The binder covers a mostly helical patch on a MarR family DNA-binding transcriptional regulator from Actinomycetes. Arginines surround a histidine and a cluster of leucine and valine side chains, so the surface is positively charged with a nonpolar center, and a few strand residues form one edge.

Target sequence: MLIDERDIALFFLGWRGFVDTADTALAEHGLGRVDHRILYVVVRQPGITVSELAGALGISRQALHRPLSGLLRRGYVTRSASARSGRERALSATAAGASVERAATAPQLTQLEQVAAIAGPAALAGWRAVMRSLAGSTLAASPPSTRHLIES

The starting design is a minibinder of 71 residues: RRELLERLRRARTPRARLRAAIAVARAVPDDDDDEAYNEAVSTWFEAADGDDDRSWWGLFDAVENGSDDVV

In silico complex, binder last:
């Protein structure tokens, strides 16, 4: 099995095809790909803190400030009731946030299901093994919240 | 070229830097100038003497409530 620079190009093009699938639903709400990633994590980990969310996304709290503030302002994410004590508590998705997240993610799940059906179970297993290996050092250095995303 | 950005870059004391960061963050709509907003956020965390969740919420609350006074 020979790996060459075409495999690097396939990685970038495959990723672009995957994220493009969600863009239409996100754009209907004036949201971008970072917003989708925030919503993905918050929907699945209600009670996550800003620091934990930044860690799960692999970005700084500073880089998170504009997109997360926008989601809070627009009513897609909220401080949870328990988060209000102490002023630096948990985040939760609102019903509107969960709805947008589903609208963006569902087409991606369908896309992956269709691709896996064409490629077959052995290819899917190989893809999962490759992706776990690529994610391995990142996951080892990541907070527990990041690991939770793939250990469901 | 916002005069607010020039104020941000020239502010010397922590209090002046915090106030300038709030002013820039309030003036930049979510859909326009990412660079200006990010510079304001960076200045805020430097002046707040901490990059933590308390400081994070502090900027968010100050921008949303319109308070220029950080006591």
């Amino acid at each position: 099995m020979l790996i060459d620079e075409r495999d690097i190009a396939l990685f970038f093009l495959g990723w672009r095809g995957f994220v493009d699938t969600a863009d239409t639903a996100l754009a209907e709400h004036g949201l971008g790909r970072v917003d989708h990633r925030i919503l993905y994590v918050v929907v699945r980990q209600p009670g996550i803190t800003v620091s934990e969310l930044a860690g799960a996304l692999g970005i700084s709290r500073q880089a998170l400030h504009r997109p997360l503030s926008g989601l809070l302002r627009r009513g897609y994410v909220t401080r949870s009731a328990s988060a209000r004590s102490g002023r630096e508590r948990a985040l939760s998705a609102t019903a509107a946030g969960a709805s947008v997240e589903r609208a963006a993610t569902a087409p991606q799940l369908t896309q992956l299901e269709q691709v896996a059906a064409i490629a077959g179970p052995a290819a899917l297993a190989g893809w999962r093994a490759v992706m776990r290996s690529l994610a391995g050092s990142t996951l080892a250095a990541s907070p527990p919240s990041t690991r939770h995303l793939i250990e469901s | 070229r916002r005069e607010l950005l020039e104020r941000l870059r020239r502010a010397r004391t922590p209090r002046a830097r915090l106030r300038a960061a709030i002013a820039v963050a309030r003036a930049v709509p979510d859909d326009d100038d990412d660079e200006a907003y990010n510079e304001a956020v960076s200045t805020w965390f430097e002046a707040a003497d901490g990059d933590d969740d308390r400081s994070w919420w502090g900027l968010f609350d100050a921008v949303e409530n319109g308070s220029d006074d950080v006591v």

The binder meets the target with its third and fourth helices and the loops leading into them. All structures here are predicted, and each effect on binding is a computed judgment of the modelled interface rather than a measurement.

## Design 1: position 29

Mutating P to K at position 29 is expected to enhance affinity. In this binder loop, the proline's backbone hydrogen bonds to target R66, whereas the lysine lies against target R73 despite their like charges. Backbone bonds to R66 also shift from binder D30 and D33 to D31. Removing the rigid proline may let the loop settle more comfortably. K29 is carried forward.

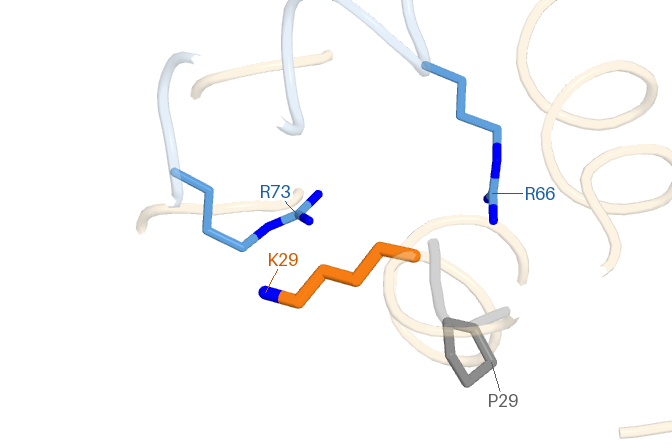
P to K at position 29 with target R66 and R73, showing the old side chain in gray, the new one in orange and target residues in blue. Dashes in these pictures mark polar contacts in a single prediction; a bond that most other predictions lack is treated as absent in the text.

## Design 2: positions 33 and 51

With D to N at position 33 and D to L at position 51, computed binding goes down from the best design so far. Loop residue 33 only grazes target R66 in either form. Loop residue 51 keeps its backbone hydrogen bond to target R61 but loses the salt bridge. That lost charge pair is the likelier cause, though neither mutation is tested alone. Both are dropped.

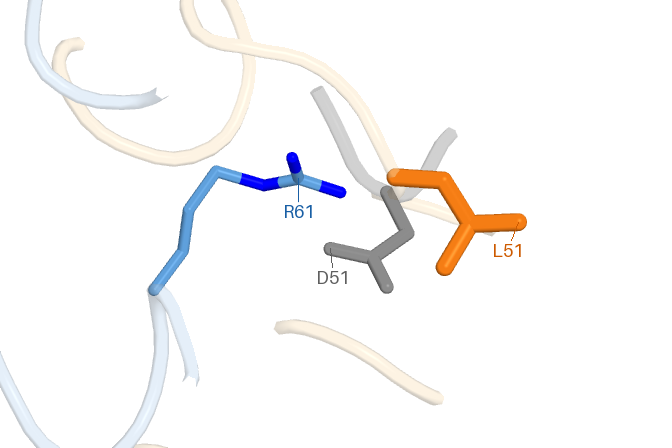
D to L at position 51, beside target R61.

## Design 3: positions 43 and 56

Combining T to V at position 43 with W to F at position 56 leaves computed binding about level. Residue 43, in helix 3, has no lasting target contact either way. In helix 4, F56 still rests against target V50, R61, H65 and L68, but gives up tryptophan's contact with L72 and its hydrogen bond to the R61 backbone. Binder D53 gains a salt bridge to target R61, and binder F60 a backbone bond to target H65, which may compensate. Neither mutation is kept.

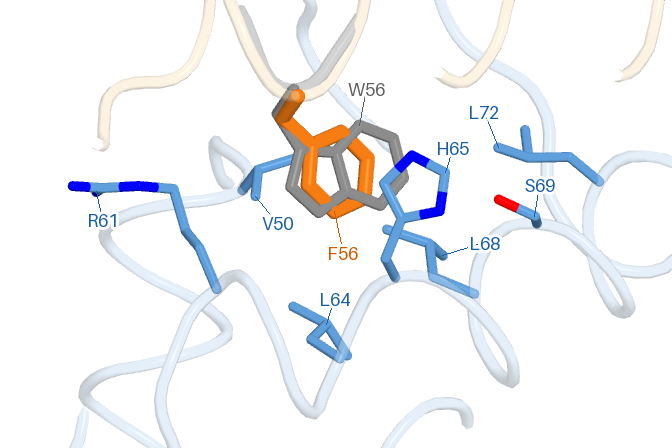
W to F at position 56, among target V50, R61, H65, L68 and L72.

## Design 4: position 60

The calculation is indifferent to F to Y at position 60. Either ring on helix 4 lies against target S69, L72 and R79, and the added hydroxyl finds no new partner. F60 stays.

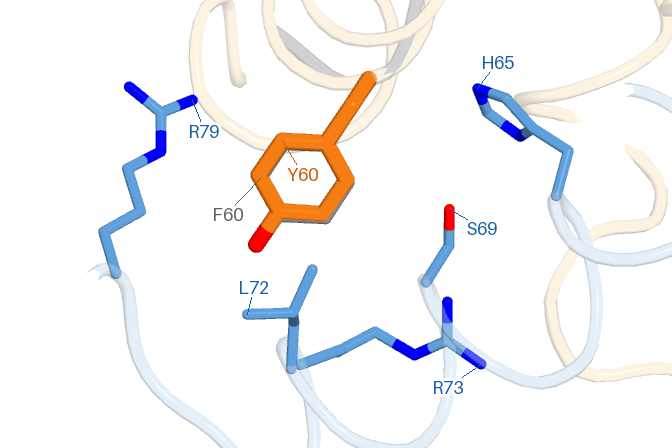
F to Y at position 60, with target S69, L72 and R79.

## Design 5: positions 54 and 58

A design with R to E at position 54 and G to N at position 58 is superior by the score. Both lie in helix 4. Binder R54 has no stable target contact, while E54 leans on target R89; residue 58 makes no consistent contact before or after. Removing a positive charge near so many arginines could help, as could replacing a flexible glycine within a helix. Both mutations join K29 in the best design so far.

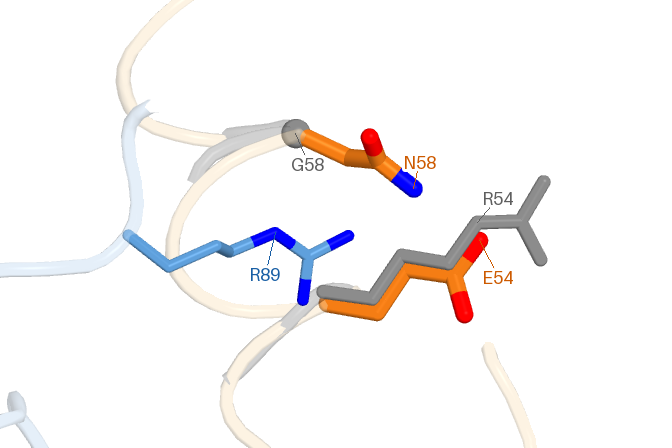
R to E at position 54 and G to N at position 58, with target R89.

## Design 6: positions 32 and 56

Together, D to N at position 32 and W to I at position 56 are expected to reduce affinity greatly. Beforehand, loop residue D32 only brushes target R66, while binder W56 spans target V50, R61, H65, L68 and L72. The variant cannot be placed reliably on the target, so its contacts are unknown. Isoleucine plausibly cannot fill the space of an aromatic ring, but N32 may contribute too. Both are discarded.

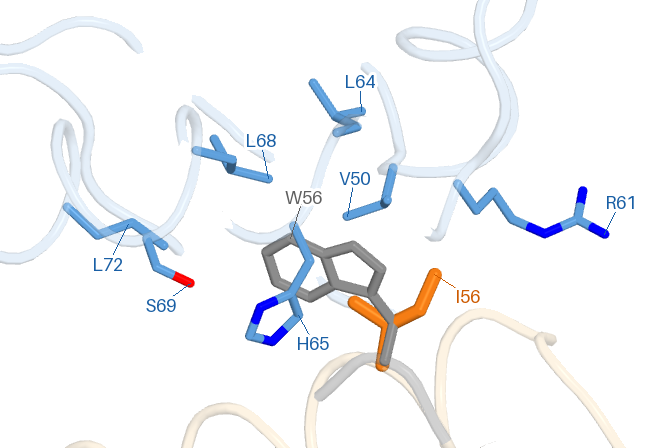
W to I at position 56, with target V50, R61, H65, L68 and L72.

## Design 7: position 30

Predicted affinity is essentially unchanged by D to E at position 30. Both acids form a salt bridge with target R73, suggesting that the loop can accommodate either side chain length. The binder retains D30.

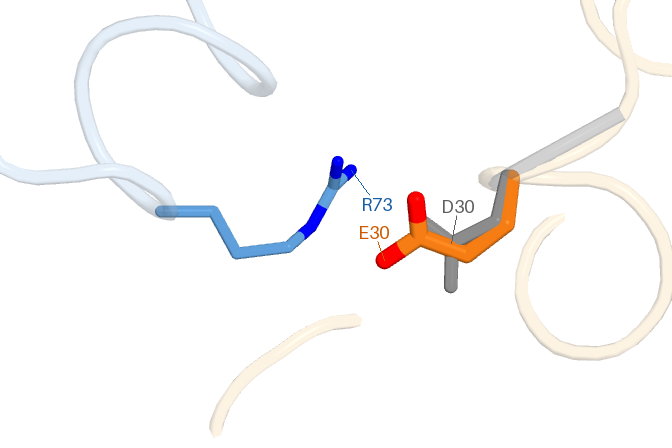
D to E at position 30, beside target R73.

## Design 8: position 54

E to G at position 54 scores about the same as the best design so far. The contact with target R89 disappears, and glycine only skims target R87. The gain in design 5 therefore seems not to require the glutamate, and may come from removing binder R54 or adding N58. E54 remains.

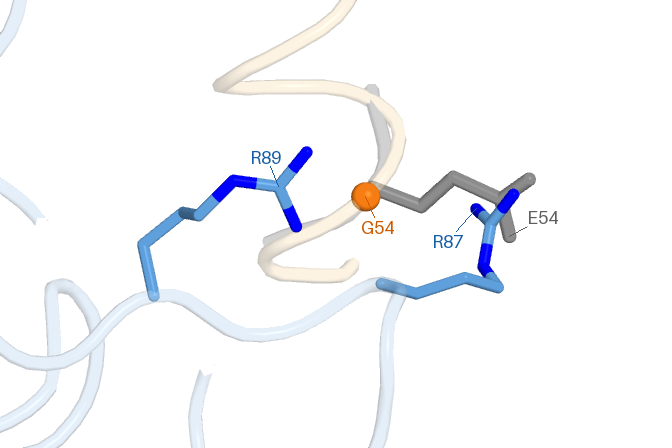
E to G at position 54, with target R87 and R89.

## Design 9: position 32

The calculation disfavors D to Y at position 32. Either loop residue makes only glancing contact with target R66. Elsewhere, binder K29 gains a backbone hydrogen bond to target R73, and binder D34 a salt bridge to R66. These contacts do not explain the decline, though losing a negative charge near a basic surface might. D32 is kept.

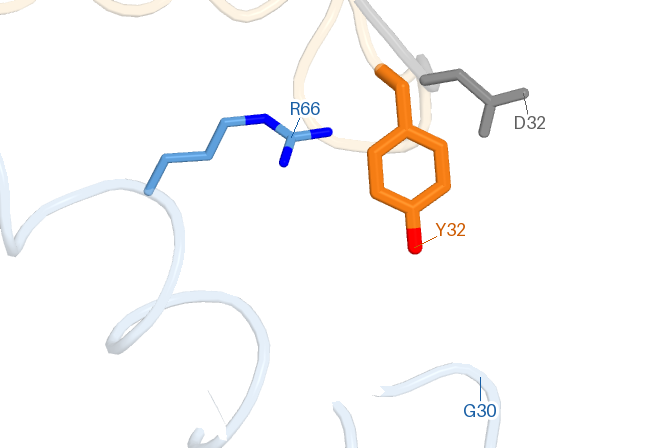
D to Y at position 32, with target G30 and R66.

## Design 10: position 37

Computed binding goes down sharply with Y to I at position 37. From helix 3, the tyrosine hydrogen bonds to target H65 and packs against both H65 and R66; isoleucine reaches only R66. Binder K29 also leaves target R73, binder D34 trades packing on R66 for a salt bridge, and binder F45 meets H65. These adjustments apparently cannot replace the tyrosine's hold on the histidine, and the mutation is dropped.

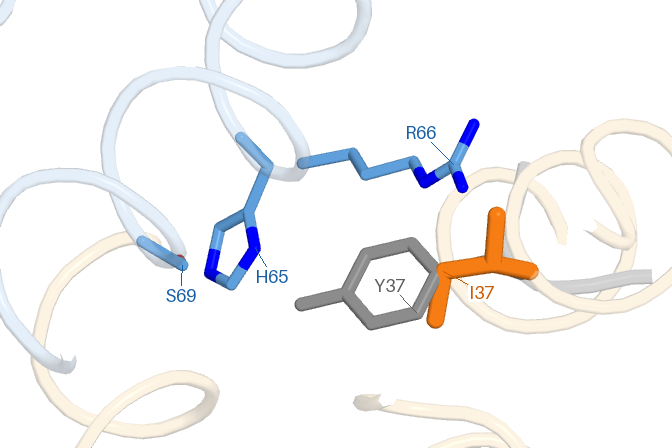
Y to I at position 37, with target H65, R66 and S69.

## Design 11: position 60

F to Y at position 60, now alongside E54 and N58, again makes no appreciable difference to predicted affinity. Both rings contact target S69 and L72, so the hydroxyl appears tolerated without adding anything. The best design so far keeps F60.

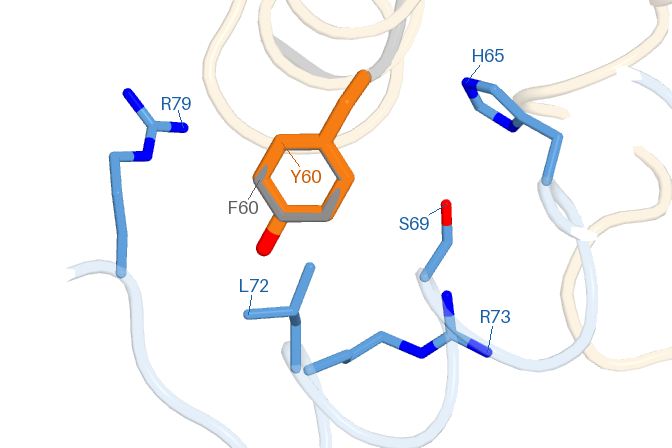
F to Y at position 60, near target S69 and L72.

## Design 12: positions 34 and 37

The pair D to Y at position 34 and Y to F at position 37 is far inferior by the score. Both helix 3 positions still touch target R66, but F37 neither hydrogen bonds to target H65 nor packs against it. This echoes design 10 and points to the tyrosine hydroxyl, although replacing the acid at 34 with a bulky ring may also cost something. Neither is adopted.

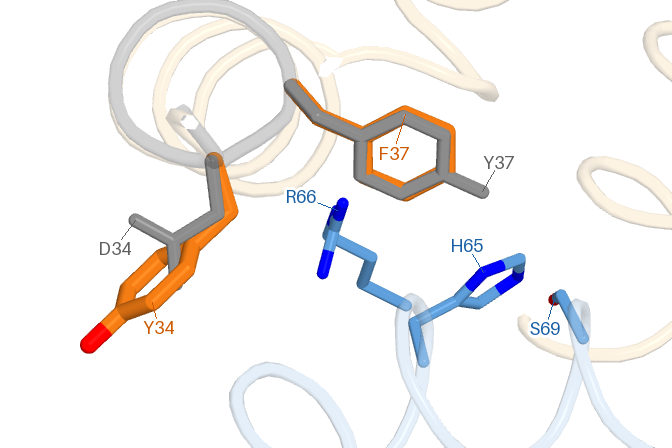
D to Y at position 34 and Y to F at position 37, with target H65, R66 and S69.

## Design 13: positions 32 and 64

D to L at position 32 plus E to W at position 64 is strongly disfavored by the calculation. Binder E64, in helix 4, lies against target R73 and forms a salt bridge with it, while binder D32 hardly reaches target R66. The prediction gives no dependable placement for the variant. Exchanging acids for nonpolar groups probably suits this basic surface poorly, but the two effects cannot be separated. Both mutations are set aside.

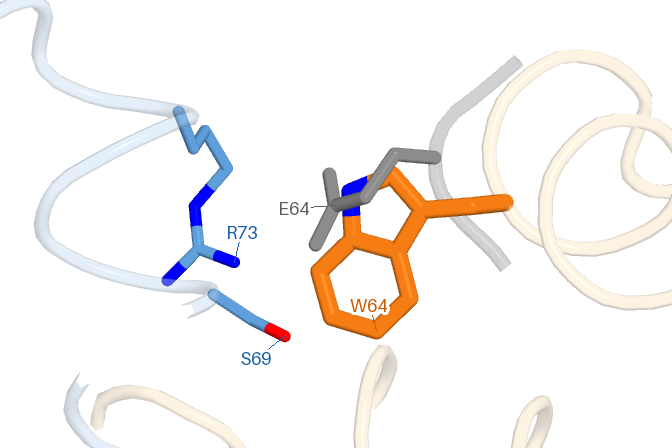
E to W at position 64, with the variant laid onto the earlier design's pose beside target S69 and R73.

## Design 14: position 60

Changing F to V at position 60 is expected to reduce affinity. Valine touches target H65 instead of S69 and L72. Binder W56 also loses target L72, and binder D53 loses target V50. Since tyrosine is tolerated here, a large ring seems to support the surrounding packing in a way that a short, branched side chain cannot. F60 is retained.

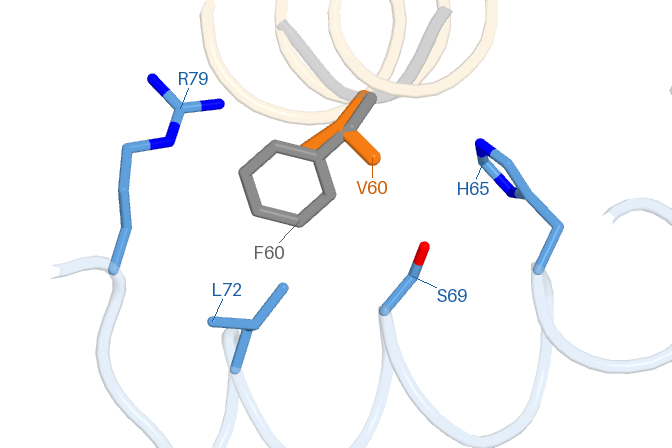
F to V at position 60, with target H65, S69 and L72.

## Design 15: position 52

Computed binding holds steady with D to S at position 52. Both loop residues sit at the fringe of target R61, and neighboring binder D53 picks up a salt bridge to that arginine, perhaps offsetting the lost charge. The mutation is not carried forward.

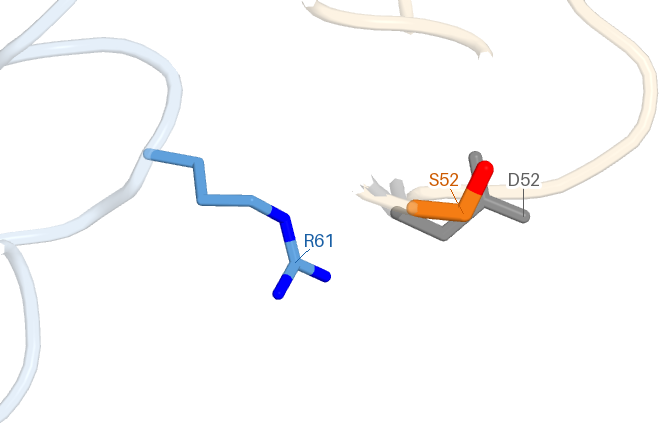
D to S at position 52, beside target R61.

## Design 16: position 37

Y to H at position 37 brings a large fall in predicted affinity. The new histidine keeps contact with target R66 but loses both the hydrogen bond and the packing with target H65. Binder D34 gains a salt bridge to R66, and binder K29 switches from packing on target R73 to a backbone bond with it. Histidine is aromatic and polar, but probably too short to stand in for tyrosine. Y37 stays.

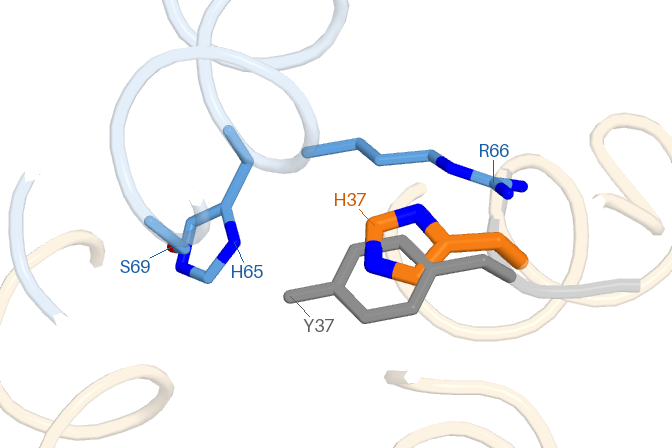
Y to H at position 37, with target H65, R66 and S69.

## Design 17: positions 29 and 45

With K to A at position 29 and F to T at position 45, the design is inferior by the score. Alanine gives up the lysine's packing on target R73 and only grazes R66 and R73, while binder D34 gains a salt bridge to R66. In helix 3, T45 still touches target Q62, as phenylalanine does. Either smaller side chain could cover less of the target, so the cause remains open. Neither is kept.

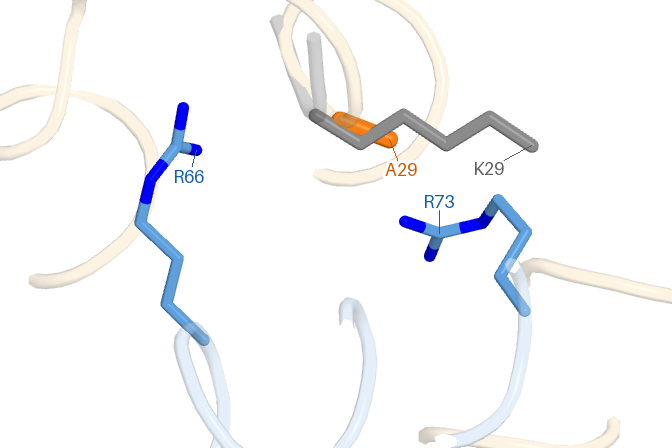
K to A at position 29, with target R66 and R73.

## What the predictions favor

The best design overall is design 5, which carries P to K at position 29, R to E at position 54 and G to N at position 58. It is far superior to the start by the score, and its interface is predicted with confidence.

Its sequence: RRELLERLRRARTPRARLRAAIAVARAVKDDDDDEAYNEAVSTWFEAADGDDDESWWNLFDAVENGSDDVV

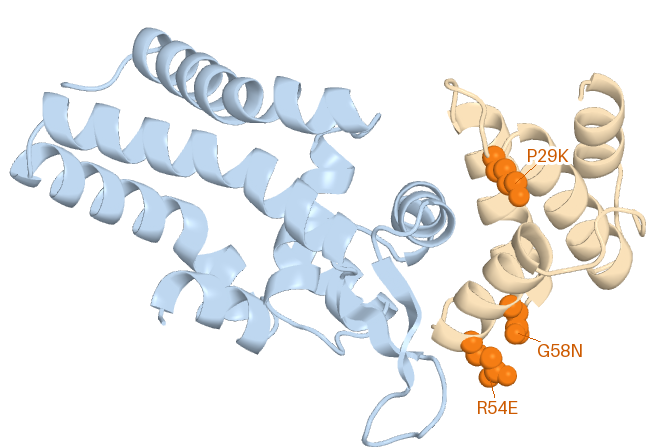
The whole final complex, with the target in pale blue, the binder in pale orange and side chains that differ from the start as orange spheres.

At the center of the interface, the predictions favor aromatic side chains. Binder position 37 calls for tyrosine, which reaches target H65 and hydrogen bonds to it; every design that replaces it loses that contact and falls steeply in computed binding. Position 56 suits a large ring against target V50, H65 and L68, with tryptophan retained and phenylalanine tolerated in a paired mutation. Position 60 accepts phenylalanine or tyrosine over target S69 and L72. Binder V41, F45, W57 and L59 add further packing, though none is tested alone.

Around that center, the favored design sets acids against arginines: binder D30 and E64 with target R73, binder D51 with target R61, and binder D61 with target R79. Aspartate is also preferred at 32 despite its marginal contact, while the acids at 52 and 54 are individually dispensable. Charge is not the whole story, since lysine scores above proline at 29. The predictions argue against replacing Y37, putting small branched residues at 56 or 60, and exchanging the acids at 32, 51 or 64 for bulky uncharged groups, although the evidence at 51, 56 and 64 comes only from paired mutations.